# Mutating a minibinder against a Tumebacillus metal ABC transporter ATPase

Target, the ATPase or possibly one domain of it: MFPFLIGRRVYSMMKKYQIEILNHQPGRIELYSPMWKDSDEMSELLTQFDKEPGLHNIAFAKREGTLQISFDEALTKDYARLEQWMQRLEQFGRNR

Starting design, an 82-residue minibinder: SDEEILEAARSSGDPAVIRAAVEAIERFLREMAASGMSERAIRVVVDIYKGFFRDAGEEGLLSEESVELILRLIEEAAERVL

The site centered on a helical stretch of the target carrying P3, F4, G7, R8, Y11 and M14, with strand residues I21 and L22 on one side and K77 and Y79 on the other. The starting binder surrounded target F4 with L6, R10, Y49, F52 and F53, and target Y11 with F28, M32, S35 and M37. Binder E31 formed a salt bridge with target R8, as did binder D55 and E58 with target K77.

Every structure and binding outcome here was computed, and nothing was measured.

## Round 1: Position 41

Mutating A to D at position 41, in the binder's third helix, was predicted to boost binding greatly. The alanine had touched target M14, whereas the aspartate lay against target I21 and hydrogen-bonded to its backbone. An exposed strand edge offers polar partners that a methyl group cannot use, which may explain the gain. Binder E3 also acquired a salt bridge to target R8, although a few other contacts lapsed. This became the best design so far.

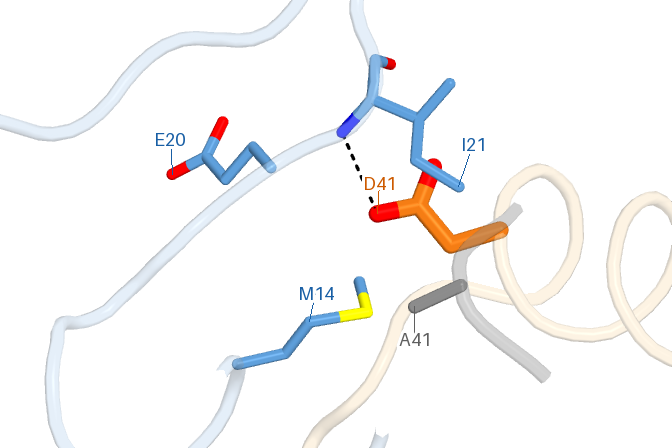
A to D at position 41, with the old side chain in gray, the new one in orange and target M14, E20 and I21 in blue. Throughout, dashed lines are the polar contacts of just the one model drawn; some don't hold up in repeat predictions, and the text doesn't count them.

## Round 2: Positions 28 and 45

With F to L at position 28 and V to F at position 45, computed binding went down sharply. Binder F28, in the second helix, had rested against target R8 and Y11, while V45, in the third, had no consistent target contact. The mutant could not be placed reliably on the target, and neither mutation could be singled out. Both were dropped.

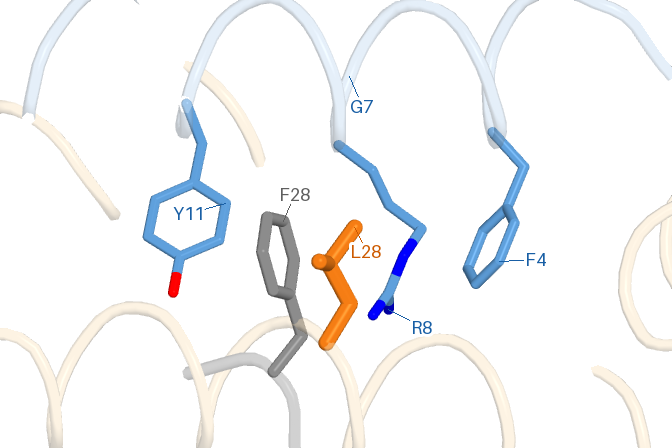
F to L at position 28, near target F4, G7, R8 and Y11.

## Round 3: Positions 31 and 40

The design with E to D at position 31 and R to L at position 40 was a much poorer predicted binder. Binder E31, in the second helix, had paired with target R8 and touched Y11. R40, in the third, had hydrogen-bonded to the backbone of target I21 and L22. No trustworthy complex emerged to show which change mattered, and neither was kept.

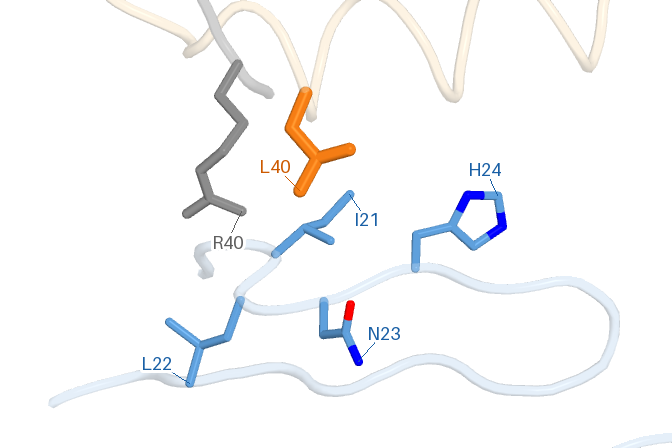
R to L at position 40, beside target I21, L22, N23 and H24.

## Round 4: Position 28

On its own, F to L at position 28 came out far behind in the prediction. The binder's placement was again uncertain, so this mutation was enough to account for round 2. Leucine is hydrophobic but lacks a flat ring, which probably suited both target Y11 and the long side chain of target R8.

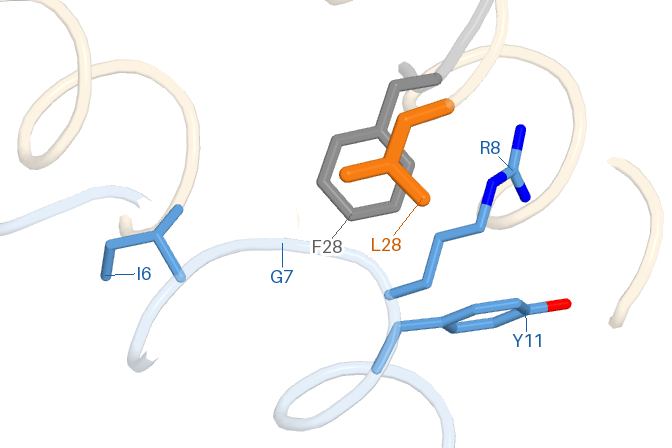
F to L at position 28, with target I6, G7, R8 and Y11.

## Round 5: Position 52

Changing F to L at position 52, in the third helix, was predicted to diminish binding. Leucine still touched target P3 and F4, but binder D41 lost its hydrogen bond to target I21, and binder Y49 lost contact with target G7. The smaller side chain may have seated the whole helix less well. F52 stayed.

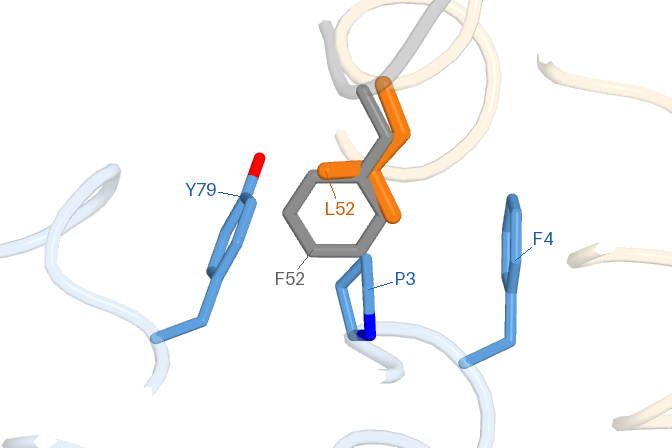
F to L at position 52, near target P3, F4 and Y79.

## Round 6: Position 37

M to K at position 37 was predicted to be very harmful. The methionine, in the loop between the second and third helices, had leaned on target Y11, and the lysine version gave no dependable binding arrangement. Replacing a hydrophobic side chain with a charged one may have left Y11 too poorly covered in this design. The mutation was set aside.

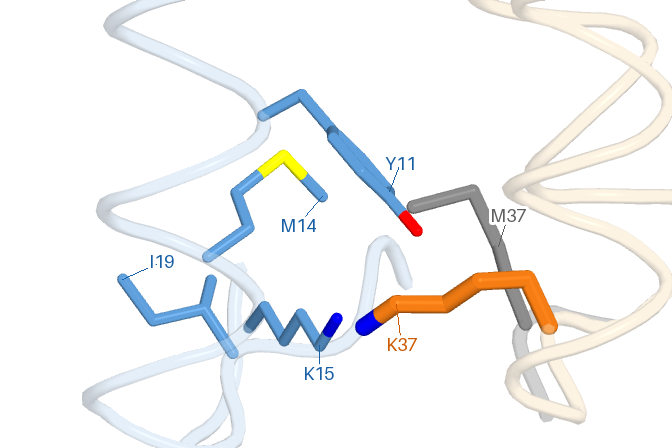
M to K at position 37, near target Y11, M14, K15 and I19.

## Round 7: Positions 28 and 31

Combining F to L at position 28 with E to D at position 31 sent computed binding steeply down. Both original residues had contacted target R8 and Y11, and the model could not settle where the mutant sat. Since the leucine was already damaging alone, this revealed little about the aspartate.

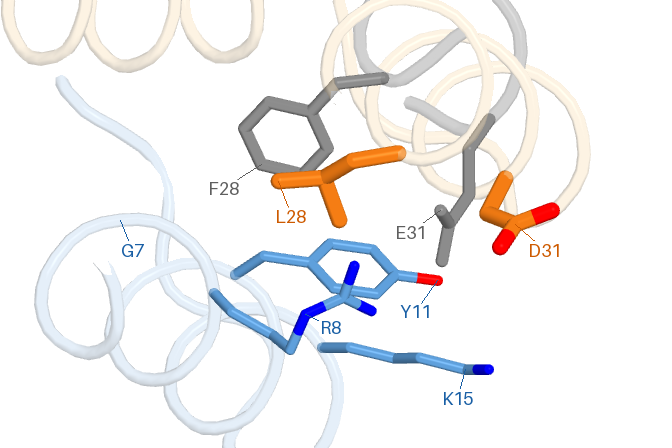
F to L at position 28 and E to D at position 31, with target G7, R8, Y11 and K15.

## Round 8: Position 56

A to L at position 56 made a far poorer predicted binder. This third-helix alanine had no regular contact with the target, and the mutant had no credible docked structure. Contacts did not explain the loss, though extra bulk might have disturbed the binder's own fold.

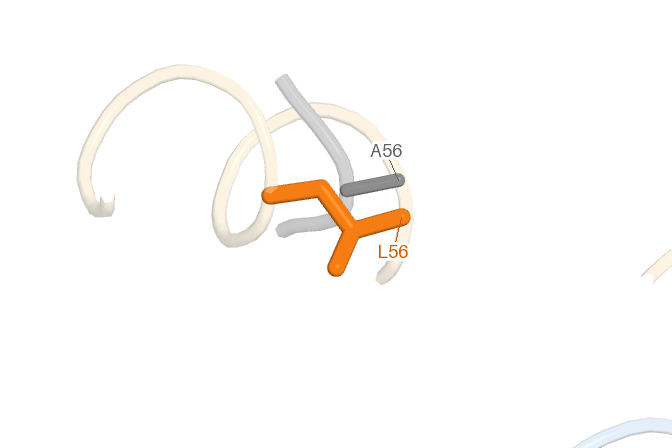
A to L at position 56, with no target residue close enough to be drawn.

## Round 9: Position 21

The prediction put A to V at position 21 far behind. This second-helix alanine also lacked a stable target contact, yet the mutant's position on the target became uncertain. Valine is bulkier and less suited to helices, so an effect within the binder was plausible but unproven.

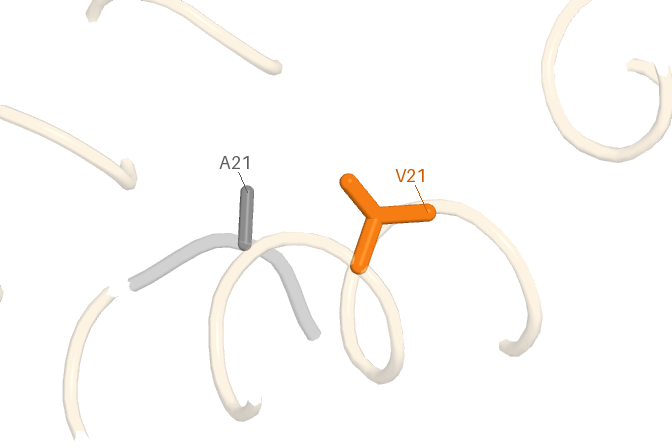
A to V at position 21, with no target residue near enough to appear.

## Round 10: Position 31

E to D at position 31, alone, was predicted to diminish binding severely. The glutamate had made a salt bridge with target R8 and touched Y11, while the aspartate yielded no reliable complex. Aspartate keeps the charge but is one carbon shorter, suggesting that reach mattered. This mutation was sufficient to account for round 3.

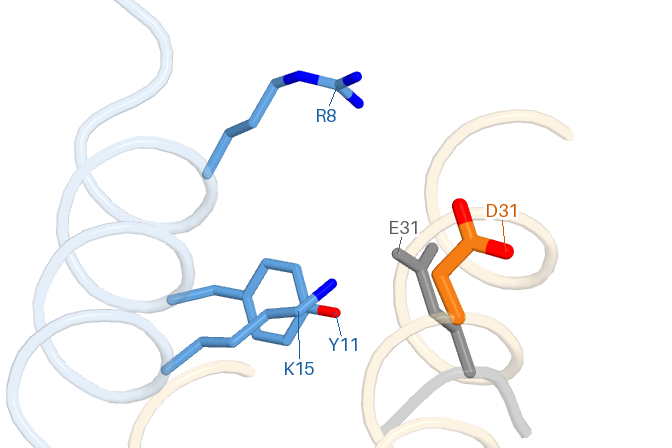
E to D at position 31, near target R8, Y11 and K15.

## Round 11: Positions 37 and 45

With M to K at position 37 and V to F at position 45, computed binding went up. Binder K37 kept the contact with target Y11 and added a hydrogen bond to the backbone of target I19. F45 reached target V10, Y11 and M14, a largely hydrophobic patch that the valine had left unused.

The same lysine had been harmful in round 6, so the ring may have supplied the nonpolar cover that made it workable. F45 was never tried alone, however, leaving the lysine's own contribution unknown. Both mutations were carried forward.

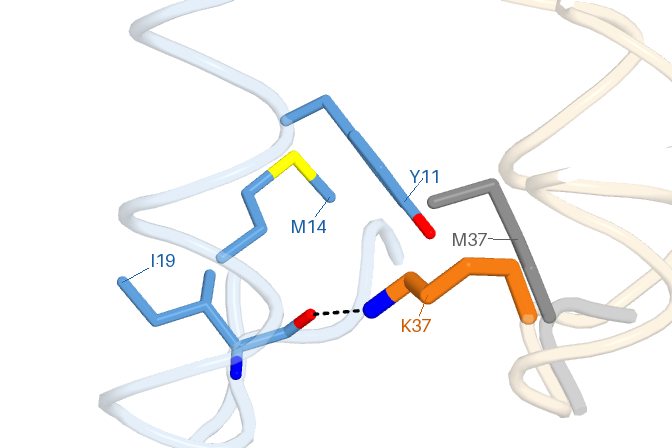
M to K at position 37, beside target Y11, M14 and I19.

## Round 12: Position 40

R to L at position 40 came out ahead in the prediction. By now the arginine only touched target L22, without its earlier backbone hydrogen bonds. Leucine nestled against both I21 and L22, probably a better match for these aliphatic side chains. Binder K37 also gained contact with target M14 and a hydrogen bond to its backbone.

This mutation had appeared in round 3, but on an earlier design and alongside the damaging D31. It now joined the best design so far.

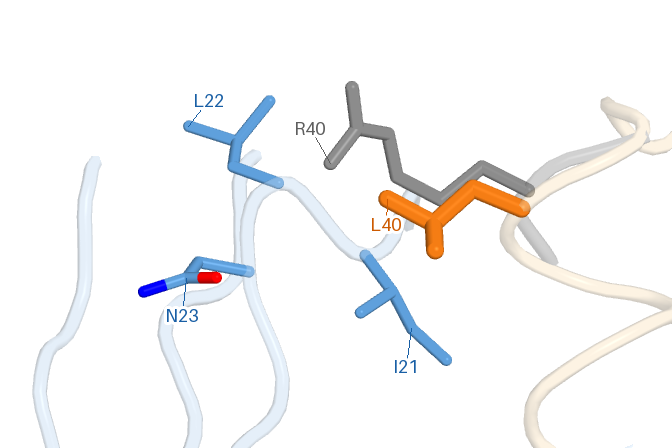
R to L at position 40, with target I21, L22 and N23.

## Round 13: Position 10

R to W at position 10, in the first helix, was predicted to be harmful. Tryptophan retained the arginine's contacts with target P3 and F4 and also reached Y79, while binder Y49 gained a hydrogen bond to the F4 backbone. However, binder E3 no longer lay against target F4 and R8. The large ring may have shifted the first helix at a cost that outweighed the additions. R10 stayed.

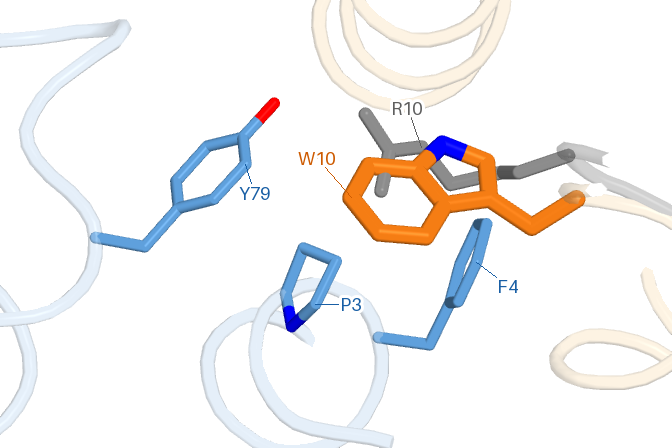
R to W at position 10, near target P3, F4 and Y79.

## Round 14: Position 49

Computed binding fell heavily with Y to N at position 49. This third-helix tyrosine had covered target F4 and G7, and without it the prediction gave no convincing placement. Glycine leaves room on a helix surface that a ring can fill, and the short, polar asparagine probably could not do so.

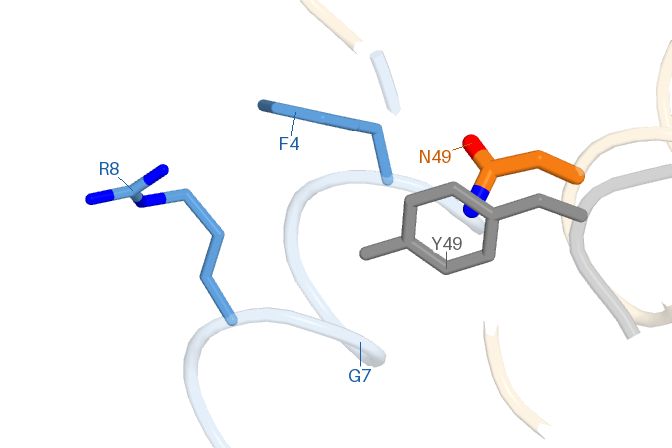
Y to N at position 49, with target F4, G7 and R8.

## Round 15: Position 28

On the updated design, F to L at position 28 was predicted to diminish binding greatly. This time leucine could be seen touching target R8 and Y11, just as phenylalanine had. But binder E3 lost its salt bridge to target R8, and binder R10 lost contact with target F4. The ring may therefore have helped hold R8 and the first helix in place.

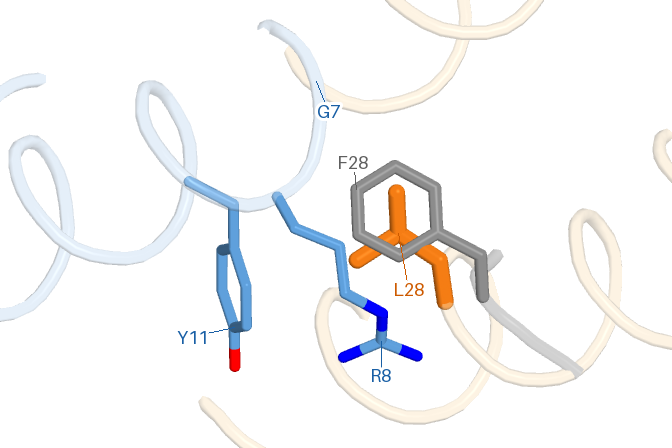
F to L at position 28, beside target G7, R8 and Y11.

## Round 16: Positions 3 and 52

E to Y at position 3 together with F to L at position 52 gave a poorer predicted binder. E3, in the first helix, had touched target F4, L5 and R8 and formed a salt bridge with R8, whereas tyrosine made no lasting contact. L52 retained target P3, F4 and Y79, but binder Y49 again left target G7, while gaining a hydrogen bond to the F4 backbone. Either mutation could have contributed, and both were dropped.

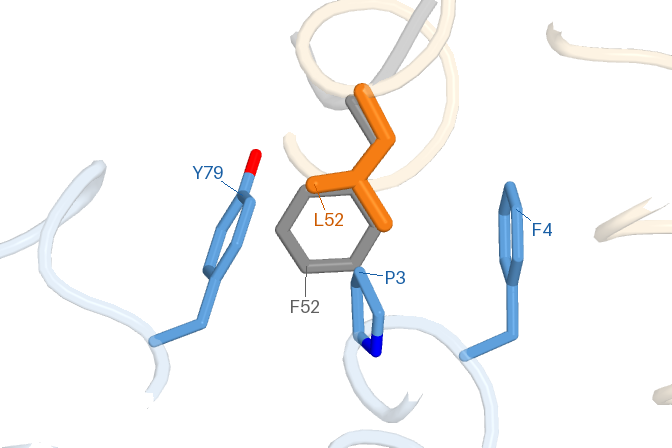
F to L at position 52, with target P3, F4 and Y79.

## Round 17: Position 52

F to V at position 52 came out behind in the prediction. Valine touched target P3 and F4 but fell short of Y79. Binder D55 lost its hydrogen bond to that tyrosine, and binder Y49 parted from target G7. As with leucine, a smaller aliphatic group seemed to fit this ring-lined corner less well.

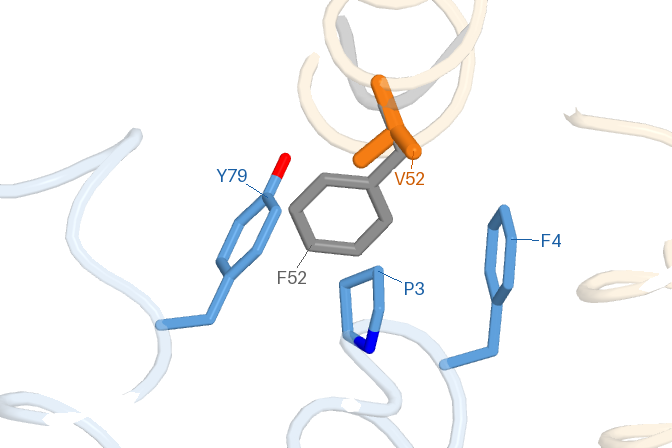
F to V at position 52, near target P3, F4 and Y79.

## Round 18: Positions 3 and 10

E to I at position 3 with R to M at position 10 was predicted to be very harmful. Each new residue touched only target F4, so position 3 gave up L5 and the R8 salt bridge, and position 10 gave up P3. Binder D55 also lost its hydrogen bond to target Y79. The charged originals apparently served this edge better, though their separate shares were unresolved.

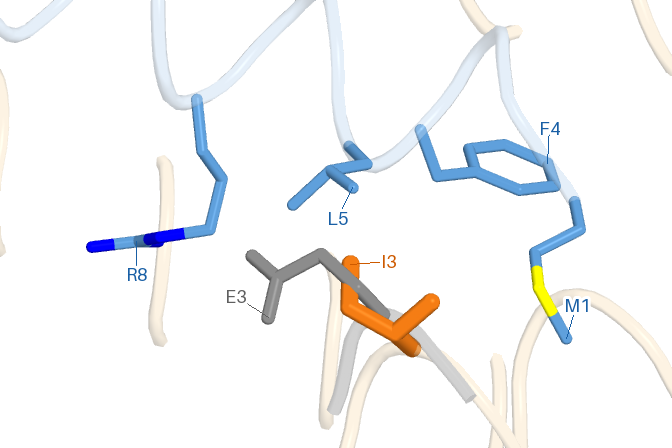
E to I at position 3, near target M1, F4, L5 and R8.

## The best design

The best design overall came from round 12. It carried A to D at position 41, M to K at position 37, V to F at position 45 and R to L at position 40. It was a far better predicted binder than the start, with a confidently modelled interface.

Final sequence: SDEEILEAARSSGDPAVIRAAVEAIERFLREMAASGKSELDIRVFVDIYKGFFRDAGEEGLLSEESVELILRLIEEAAERVL

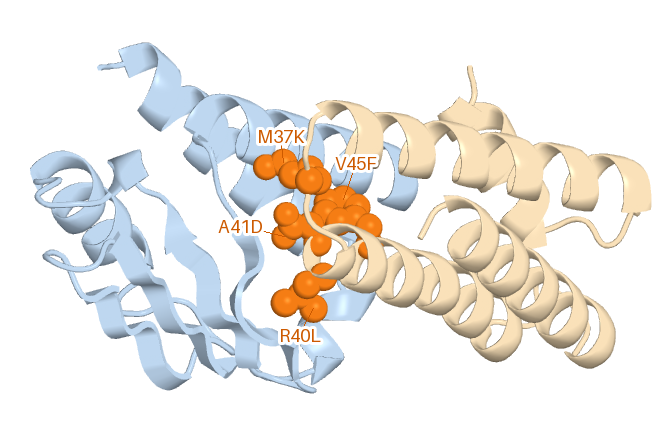
The whole final complex, with the target in pale blue, the binder in pale orange and side chains that differ from the start as orange spheres.

## What the target wants from a binder

The predictions favored aromatic rings along the target's helical face: binder F28 against R8 and Y11, Y49 over F4 and G7, and F52 among P3, F4 and Y79. Binder F45, reaching V10, Y11 and M14, was favored together with K37, which hydrogen-bonded to the nearby target backbone. At the target's strand, they favored aspartate at binder position 41 for the I21 backbone and leucine at position 40 for the I21 and L22 side chains.

They also favored keeping the charged rim, with glutamate at binder position 31, and probably 3, facing target R8, and arginine at position 10 beside target P3 and F4. Binder D55 and E58 paired with target K77 but were never varied.

Computed binding suffered from replacing the rings at 28, 49 or 52 with smaller side chains, shortening E31, placing tryptophan at 10, introducing K37 without F45, or enlarging the alanines at 21 and 56, even though those two made no consistent contact with the target.